# Minibinder design against a Segatella CobQ/CobB/MinD/ParA domain

The target is a CobQ/CobB/MinD/ParA nucleotide binding domain-containing protein from Segatella, possibly a single domain of it.

Target sequence: MNRIIVFANQKGGVGKTTLCTLFANYLAEIKQPVLVIDCDGQQTIFEKRQADIKKYGDDNFTYSIKPFPICEAEKMEHLMKSLKTINAIVLIDSPGHLAQQGLIPLFRYADEIVCPYQFEATSVNSTVTFVSFIKKLQMAYKDMHNRIYFIPNKYDSRVGKKEELELWDETEKAFSRFGHNLPKIKLKQDLQRYNTIAMNDKVKQEVLPAFNDLFNNINK

The starting binder, 94 residues long: MERNNTEQLFKFFESIDPPMSKQPIEDREKFLKDLKELIKFAELLFKYAIEKNDEETDEEEQKELEERQEELEEMKENLEKLQERIEEKYEKEQ

Predicted complex (target, then binder):
Amino acid sequence: MNRIIVFANQKGGVGKTTLCTLFANYLAEIKQPVLVIDCDGQQTIFEKRQADIKKYGDDNFTYSIKPFPICEAEKMEHLMKSLKTINAIVLIDSPGHLAQQGLIPLFRYADEIVCPYQFEATSVNSTVTFVSFIKKLQMAYKDMHNRIYFIPNKYDSRVGKKEELELWDETEKAFSRFGHNLPKIKLKQDLQRYNTIAMNDKVKQEVLPAFNDLFNNINK
Amino acid sequence: MERNNTEQLFKFFESIDPPMSKQPIEDREKFLKDLKELIKFAELLFKYAIEKNDEETDEEEQKELEERQEELEEMKENLEKLQERIEEKYEKEQ
Repeated sequence: MNRIIVFANQKGGVGKTTLCTLFANYLAEIKQPVLVIDCDGQQTIFEKRQADIKKYGDDNFTYSIKPFPICEAEKMEHLMKSLKTINAIVLIDSPGHLAQQGLIPLFRYADEIVCPYQFEATSVNSTVTFVSFIKKLQMAYKDMHNRIYFIPNKYDSRVGKKEELELWDETEKAFSRFGHNLPKIKLKQDLQRYNTIAMNDKVKQEVLPAFNDLFNNINK
Repeated sequence: MERNNTEQLFKFFESIDPPMSKQPIEDREKFLKDLKELIKFAELLFKYAIEKNDEETDEEEQKELEERQEELEEMKENLEKLQERIEEKYEKEQ
């Protein structure tokens, strides 16, 4: 199976890189071939793999992680077309700032866009801006039909009065017009203690509802 | 900061799009409908931020809520400007 799934949001701290890595581990566990392209400027996923190699040795990994800094649009388009020929699910961790020419082929040729966000005003604003960007690209490029998947991440059920909860319901309602809302992922300490090999049971319990829903939708 | 990233994204988007007048009418109407829904949602966020600020008594929290209102107003204005540009091109194509 070939699919290109881009994890994207312009707001830092929403857990984009963490969820990209955990979804790679999810796919590896169900024996789906996986390739990770680390396009983020900090290369967090690639650096985490290098640390894991030092800690566990280099024979414990089931998928590759390749750094690929965003570059010129022509070179990015060549990469994206090459990635469509691979018999694997390709996960791309996009950079935090999205005003780069090379990002247009990245989003144009993606099959799915996964957008983690938080129930927090700044994060929601950034997500609205990102959605308007994707929708305008879809209007500009006839061959761009990708679906957006929203993941409310770092959810803290202890926060929020009644009116705040109603606002977050309205937020999900609004986003459902532009994409598919995945199940919320709770704020958990264990989600910040991950590697590039596998997930422990506590991490799985938190992410499996969202990841099962996402995987079931990409198989349709 | 996040405000600068948002404004940079809008400017970048305007600099690289094909002329809107070359898009099929259905695609432009769908995008305009999407923008109207996003603008309505931005208005909801703004109303909520005002109501929270009216209830808050801590000066530091009020300052943060006022900054949030400014960000929401800028986002709404940017979305409205985008809508206006597309509507103008759509009318000229008619």

The site was mostly helical, spanning the target's Ala121 to Ala140 and Glu163 to Phe178, with neighbouring patches around Lys11 and Leu98. All structures were computer models, and the effects on binding were predicted from their interfaces rather than measured. Each trial changed the incumbent, the best binder up to that point.

## 1. Phe12Gln + Phe31Tyr + Phe41Ser

Phe12Gln + Phe31Tyr + Phe41Ser gave a poorer predicted binder, which could not be placed reliably on the target. In the binder's first helix, Phe12 had lain against the target's Ile104 and Phe133. In the second, Phe31 had met the target's Met139, and Phe41 its Val124 and Val128. Making all three more polar probably weakened the nonpolar packing.

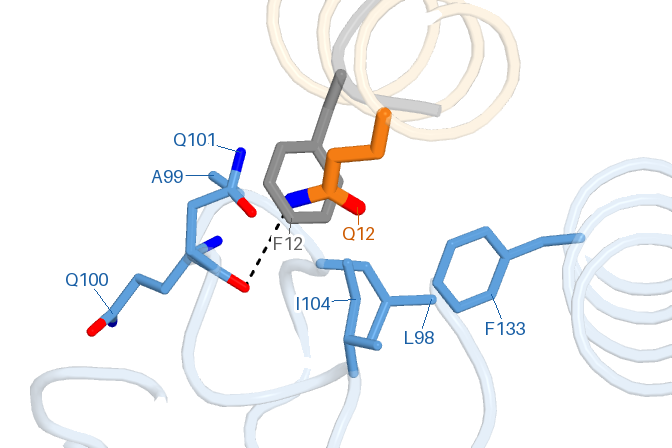
Phe12Gln near the target's Ile104 and Phe133, with the old side chain gray, the new one orange and target residues blue. Each close-up shows one of several predicted models, with close polar atoms joined by dashes; the description keeps to bonds found in a majority of the models.

## 2. Phe10His + Tyr48Met + Met75Leu

Predicted binding was poorer with Phe10His + Tyr48Met + Met75Leu. Phe10 had touched the target's Thr129, Tyr48 had hydrogen-bonded to its Glu164, and Met75, in the binder's third helix, had rested on its Asn125 and Val128. The variant's placement was uncertain, leaving the cause unresolved.

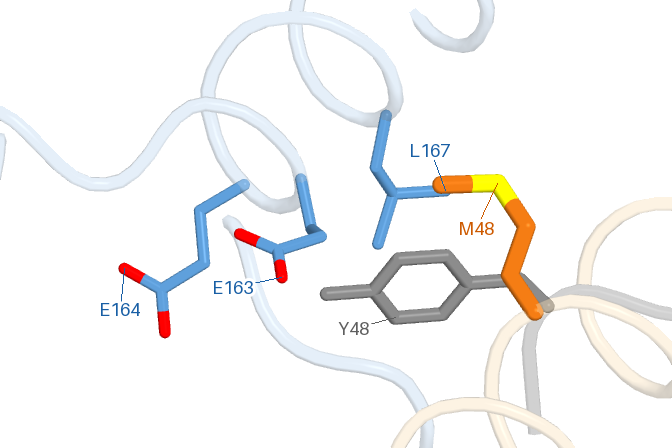
Tyr48Met beside the target's Glu163, Glu164 and Leu167.

## 3. Phe13Asn + Pro24Leu

Phe13Asn + Pro24Leu was a poorer predicted binder, with no dependable docking arrangement. Phe13 had packed against the target's Phe133 and Lys136, a surface that small, polar asparagine would cover less well. Pro24 only grazed the target, although replacing it could have altered the binder's loop.

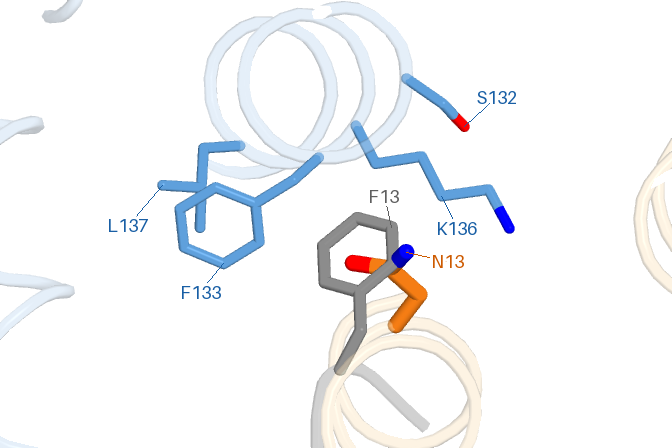
Phe13Asn with the target's Phe133 and Lys136.

## 4. Glu71Ile

Glu71Ile alone produced a better predicted binder and became the incumbent. In the third helix, glutamate had scarcely reached the target's Thr122 and Asn125, whereas isoleucine packed against both and against Ala121. A branched nonpolar side chain apparently suited this uncharged patch, even though the binder's Glu2 lost its salt bridge to the target's Lys11.

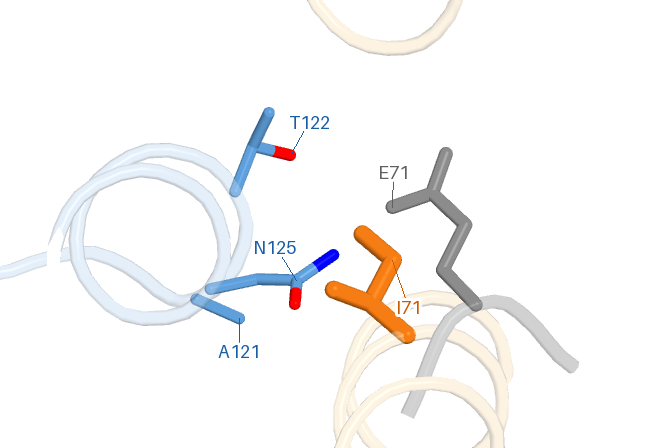
Glu71Ile beside the target's Ala121, Thr122 and Asn125.

## 5. Gln8Glu + Leu38Ile + Glu55Asp

With Gln8Glu + Leu38Ile + Glu55Asp, the design was a much poorer predicted binder and had no trustworthy placement. Gln8 had hydrogen-bonded to the target's His97, Leu38 had packed against its Val128 and Phe178, and Glu55 had sat near its like-charged Glu163. Isoleucine branches closer to the backbone than leucine and may have fitted badly, but its effect was not isolated.

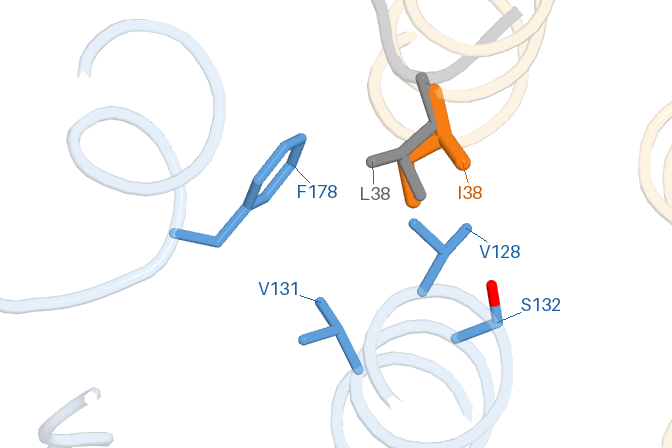
Leu38Ile near the target's Val128 and Phe178.

## 6. Arg3Tyr + Gln8Lys + Leu45Phe

Arg3Tyr + Gln8Lys + Leu45Phe yielded a far poorer predicted binder, whose position on the target was unresolved. Arg3 had only brushed the target's Thr122. Replacing Gln8 again put the hydrogen bond to the target's His97 at risk, and a rigid ring may have crowded the spot where Leu45 met the target's Leu167.

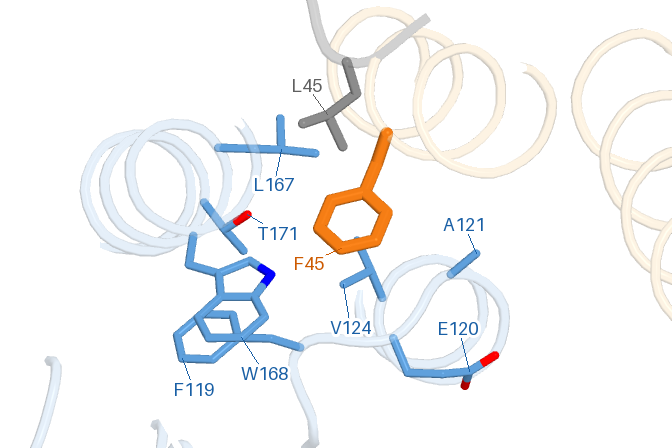
Leu45Phe among the target's Val124, Leu167 and Trp168.

## 7. Glu2Leu + Leu38Met + Met75Gln

The combination Glu2Leu + Leu38Met + Met75Gln was a poorer predicted binder. Leu2 touched the target's Gln10 in place of Gly12, and Met38 added contacts with its Val131 and Ser132. Gln75 hydrogen-bonded to the target's Asn125 and Ser126 but gave up packing on Val124 and Val128. Trading nonpolar cover for polar contacts may have been costly.

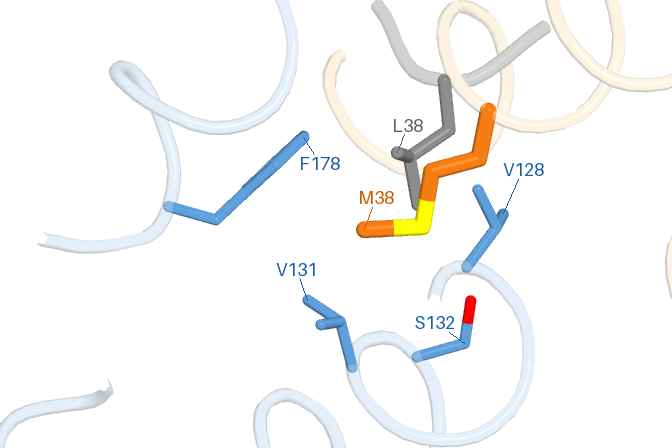
Leu38Met with the target's Val128, Val131, Ser132 and Phe178.

## 8. Pro18Glu + Asp34Tyr + Leu38Tyr

Pro18Glu + Asp34Tyr + Leu38Tyr made a much poorer predicted binder that could not be docked convincingly. The loop residue Pro18 had rested on the target's Lys136 and Ala140, and Asp34 had paired with its Arg177. The changes removed that proline and acid while setting two bulky rings on neighbouring helical turns, plausibly crowding the target's Phe178.

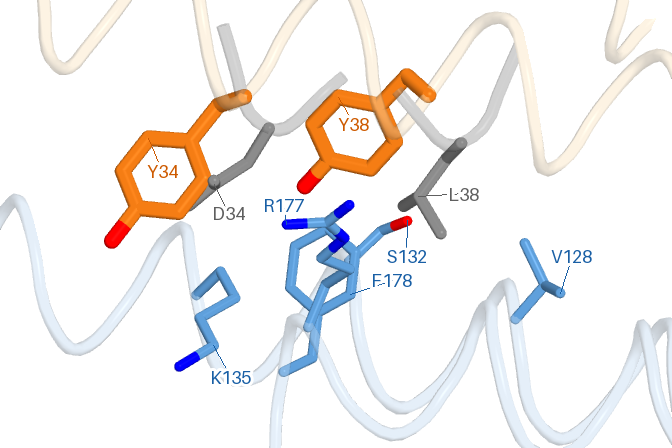
Leu38Tyr and Asp34Tyr near the target's Val128, Arg177 and Phe178.

## 9. Leu38Trp + Phe41Met

A far poorer predicted binder came from Leu38Trp + Phe41Met, again without a reliable placement. Both original residues had packed on the target's Val128, with Phe41 also reaching its Thr171 and Ala174. Tryptophan may have been too large at 38, or flexible methionine a weak substitute for the ring at 41.

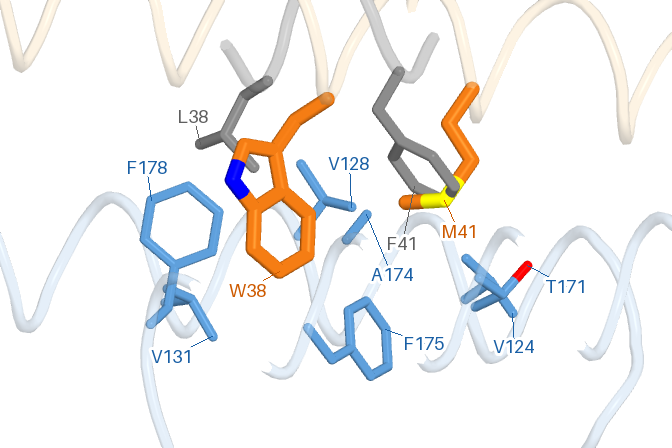
Phe41Met and Leu38Trp facing the target's Val128, Thr171, Ala174 and Phe178.

## 10. Asn5Asp + Phe12His + Leu35Gln

Asn5Asp + Phe12His + Leu35Gln was a poorer predicted binder. The binder shifted, and Asp5 lost asparagine's hydrogen bond to the backbone of the target's Gln10. His12 hydrogen-bonded to the target's Gln101 but left Ala99, Gln100 and Phe133, while Gln35 bonded to the target's Ser132. These new bonds apparently did not offset the first helix's lost contacts.

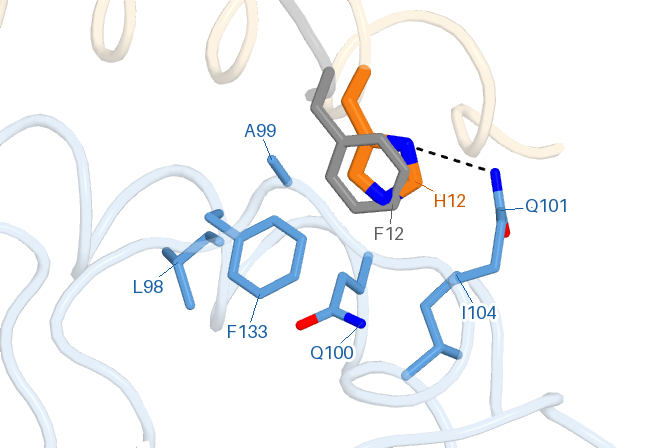
Phe12His beside the target's Ala99, Gln101 and Phe133.

## 11. Asp34Glu + Phe46Leu

Asp34Glu + Phe46Leu gave a better predicted binder, and both changes were kept. The longer acid at 34 stayed against the target's Phe178 but switched its salt bridge from Arg177 to Lys135, while the binder's Glu37 took up Arg177. Engaging both basic residues may have helped. Position 46 had no stable target contact before or after, though an indirect contribution remained possible.

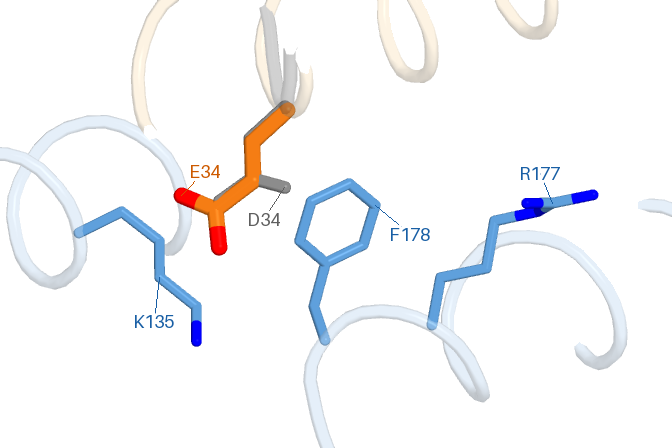
Asp34Glu with the target's Lys135, Arg177 and Phe178.

## 12. Asp27Glu + Phe31Leu + Phe41Trp

The design carrying Asp27Glu + Phe31Leu + Phe41Trp was a better predicted binder and replaced the incumbent. As the binder shifted, Trp41 left the target's Val124 and Val128, packed along Leu167, Glu170, Thr171 and Ala174, and hydrogen-bonded to Thr171. Leu31 retained the target's Lys135 and Met139, and Glu27 made no lasting contact. Tryptophan's broad ring and hydrogen-bond donor offered a plausible, though unisolated, explanation.

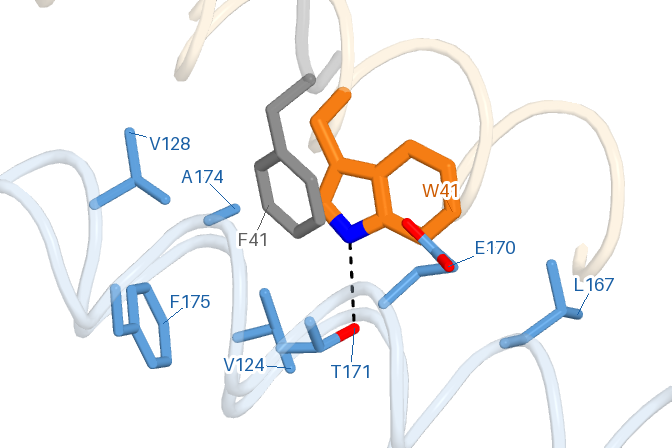
Phe41Trp near the target's Leu167, Glu170, Thr171 and Ala174.

## 13. Glu14Lys + Glu37Asp + Ala42Ser

Glu14Lys + Glu37Asp + Ala42Ser made a better predicted binder, and all three were carried forward. Positions 14 and 37 lost their salt bridges to the target's Lys136 and Arg177, respectively. Ser42 kept alanine's contact with the target's Val128 and added a hydrogen bond to Asn125, while the binder's Asn5 and Thr6 bonded to the target's Gln10. The gain may have come from these bonds or a better overall fit.

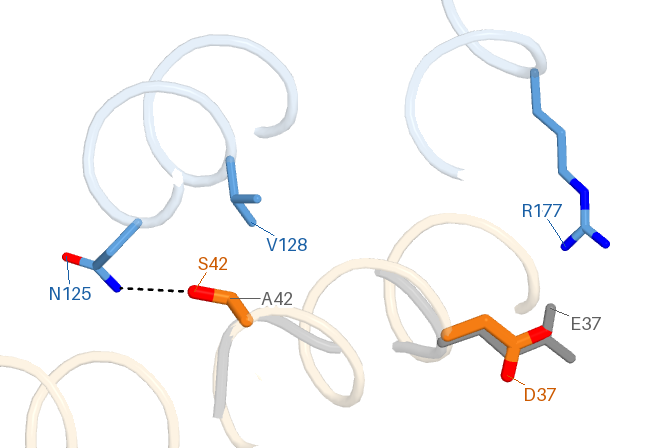
Ala42Ser and Glu37Asp with the target's Asn125, Val128 and Arg177.

## 14. Tyr48Arg

Tyr48Arg was about as good a predicted binder as the incumbent, which stayed. Arginine kept the contact with the target's Leu167 but lost tyrosine's hydrogen bond to Glu164, and formed no salt bridge despite the nearby acids. The binder's Ser42 also lost its bond to the target's Asn125, suggesting that neither bond was essential.

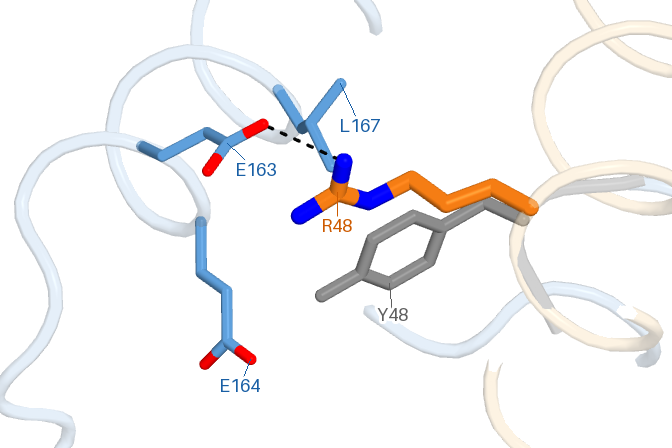
Tyr48Arg beside the target's Glu163, Glu164 and Leu167.

## 15. Leu32Lys + Glu34Gln

Leu32Lys + Glu34Gln resulted in a poorer predicted binder. Lys32 abandoned leucine's packing on the target's Met139, and Gln34 kept the target's Phe178 but lost Arg177. Adding a positive charge and removing a negative one probably suited this basic part of the target badly, and the lost packing may have added to the cost.

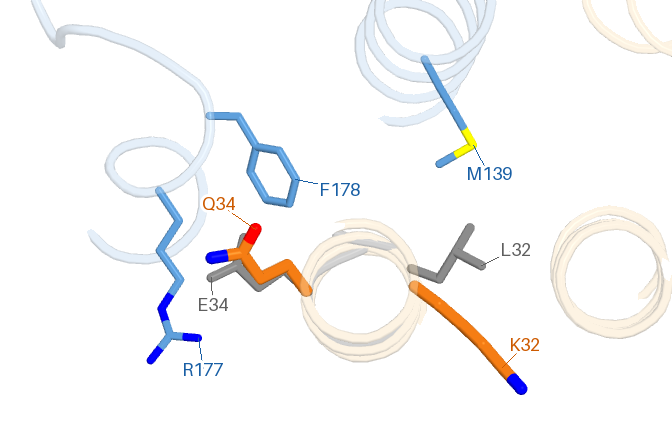
Glu34Gln and Leu32Lys near the target's Met139, Arg177 and Phe178.

## 16. Leu44Met

Leu44Met left predicted binding essentially unchanged and was not adopted. Methionine packed against the target's Leu167, which leucine had hardly reached, but the bond from the binder's Ser42 to the target's Asn125 disappeared. The added contact brought no evident net benefit.

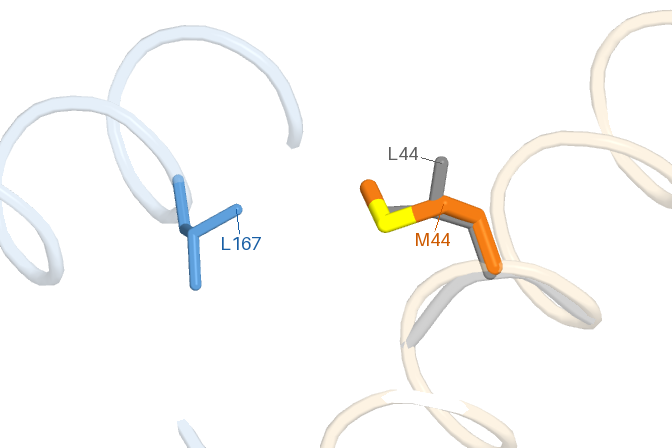
Leu44Met beside the target's Leu167.

## The best design and what the target favors

The best design came from trial 13 and was a far better predicted binder than the start, with a confidently modelled interface. It carried Glu14Lys + Asp27Glu + Phe31Leu + Asp34Glu + Glu37Asp + Ala42Ser + Phe41Trp + Phe46Leu + Glu71Ile.

Final sequence: MERNNTEQLFKFFKSIDPPMSKQPIEEREKLLKELKDLIKWSELLLKYAIEKNDEETDEEEQKELEERQEILEEMKENLEKLQERIEEKYEKEQ

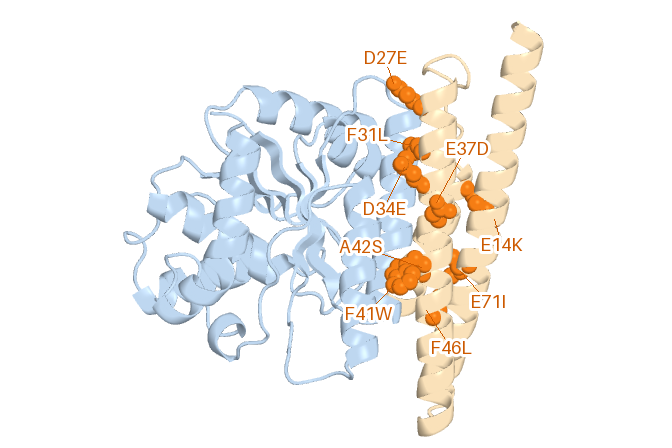
The whole final complex, with the target pale blue, the binder pale orange and side chains that differ from the start as orange spheres.

The predictions favored a largely nonpolar binder face. On the first helix, that meant Leu9, Phe12 and Phe13 around the target's Phe133. On the second, it meant leucines at 31 and 32 against the target's Met139, Leu38 against its Val128 and Phe178, a large aromatic at 41 along its Thr171, and Leu45 against its Leu167. On the third, Met75 was retained, and isoleucine at 71 was the only gain traced to a single change, although it made no clear target contact in the final model.

Among the binder's polar positions, the predictions favored an acid at 34 near the target's Lys135 and Arg177, neutral amides at 5 and 8, and a small side chain such as serine at 42. Positions 44 and 48 each tolerated the single substitution tried alone.

The predictions argued against polar replacements for Phe12, Phe13 or Leu32, and against losing the ring at 41. Every variant that replaced Leu38 also fared worse. These warnings all came from combined changes, so they marked likely risks rather than individual causes.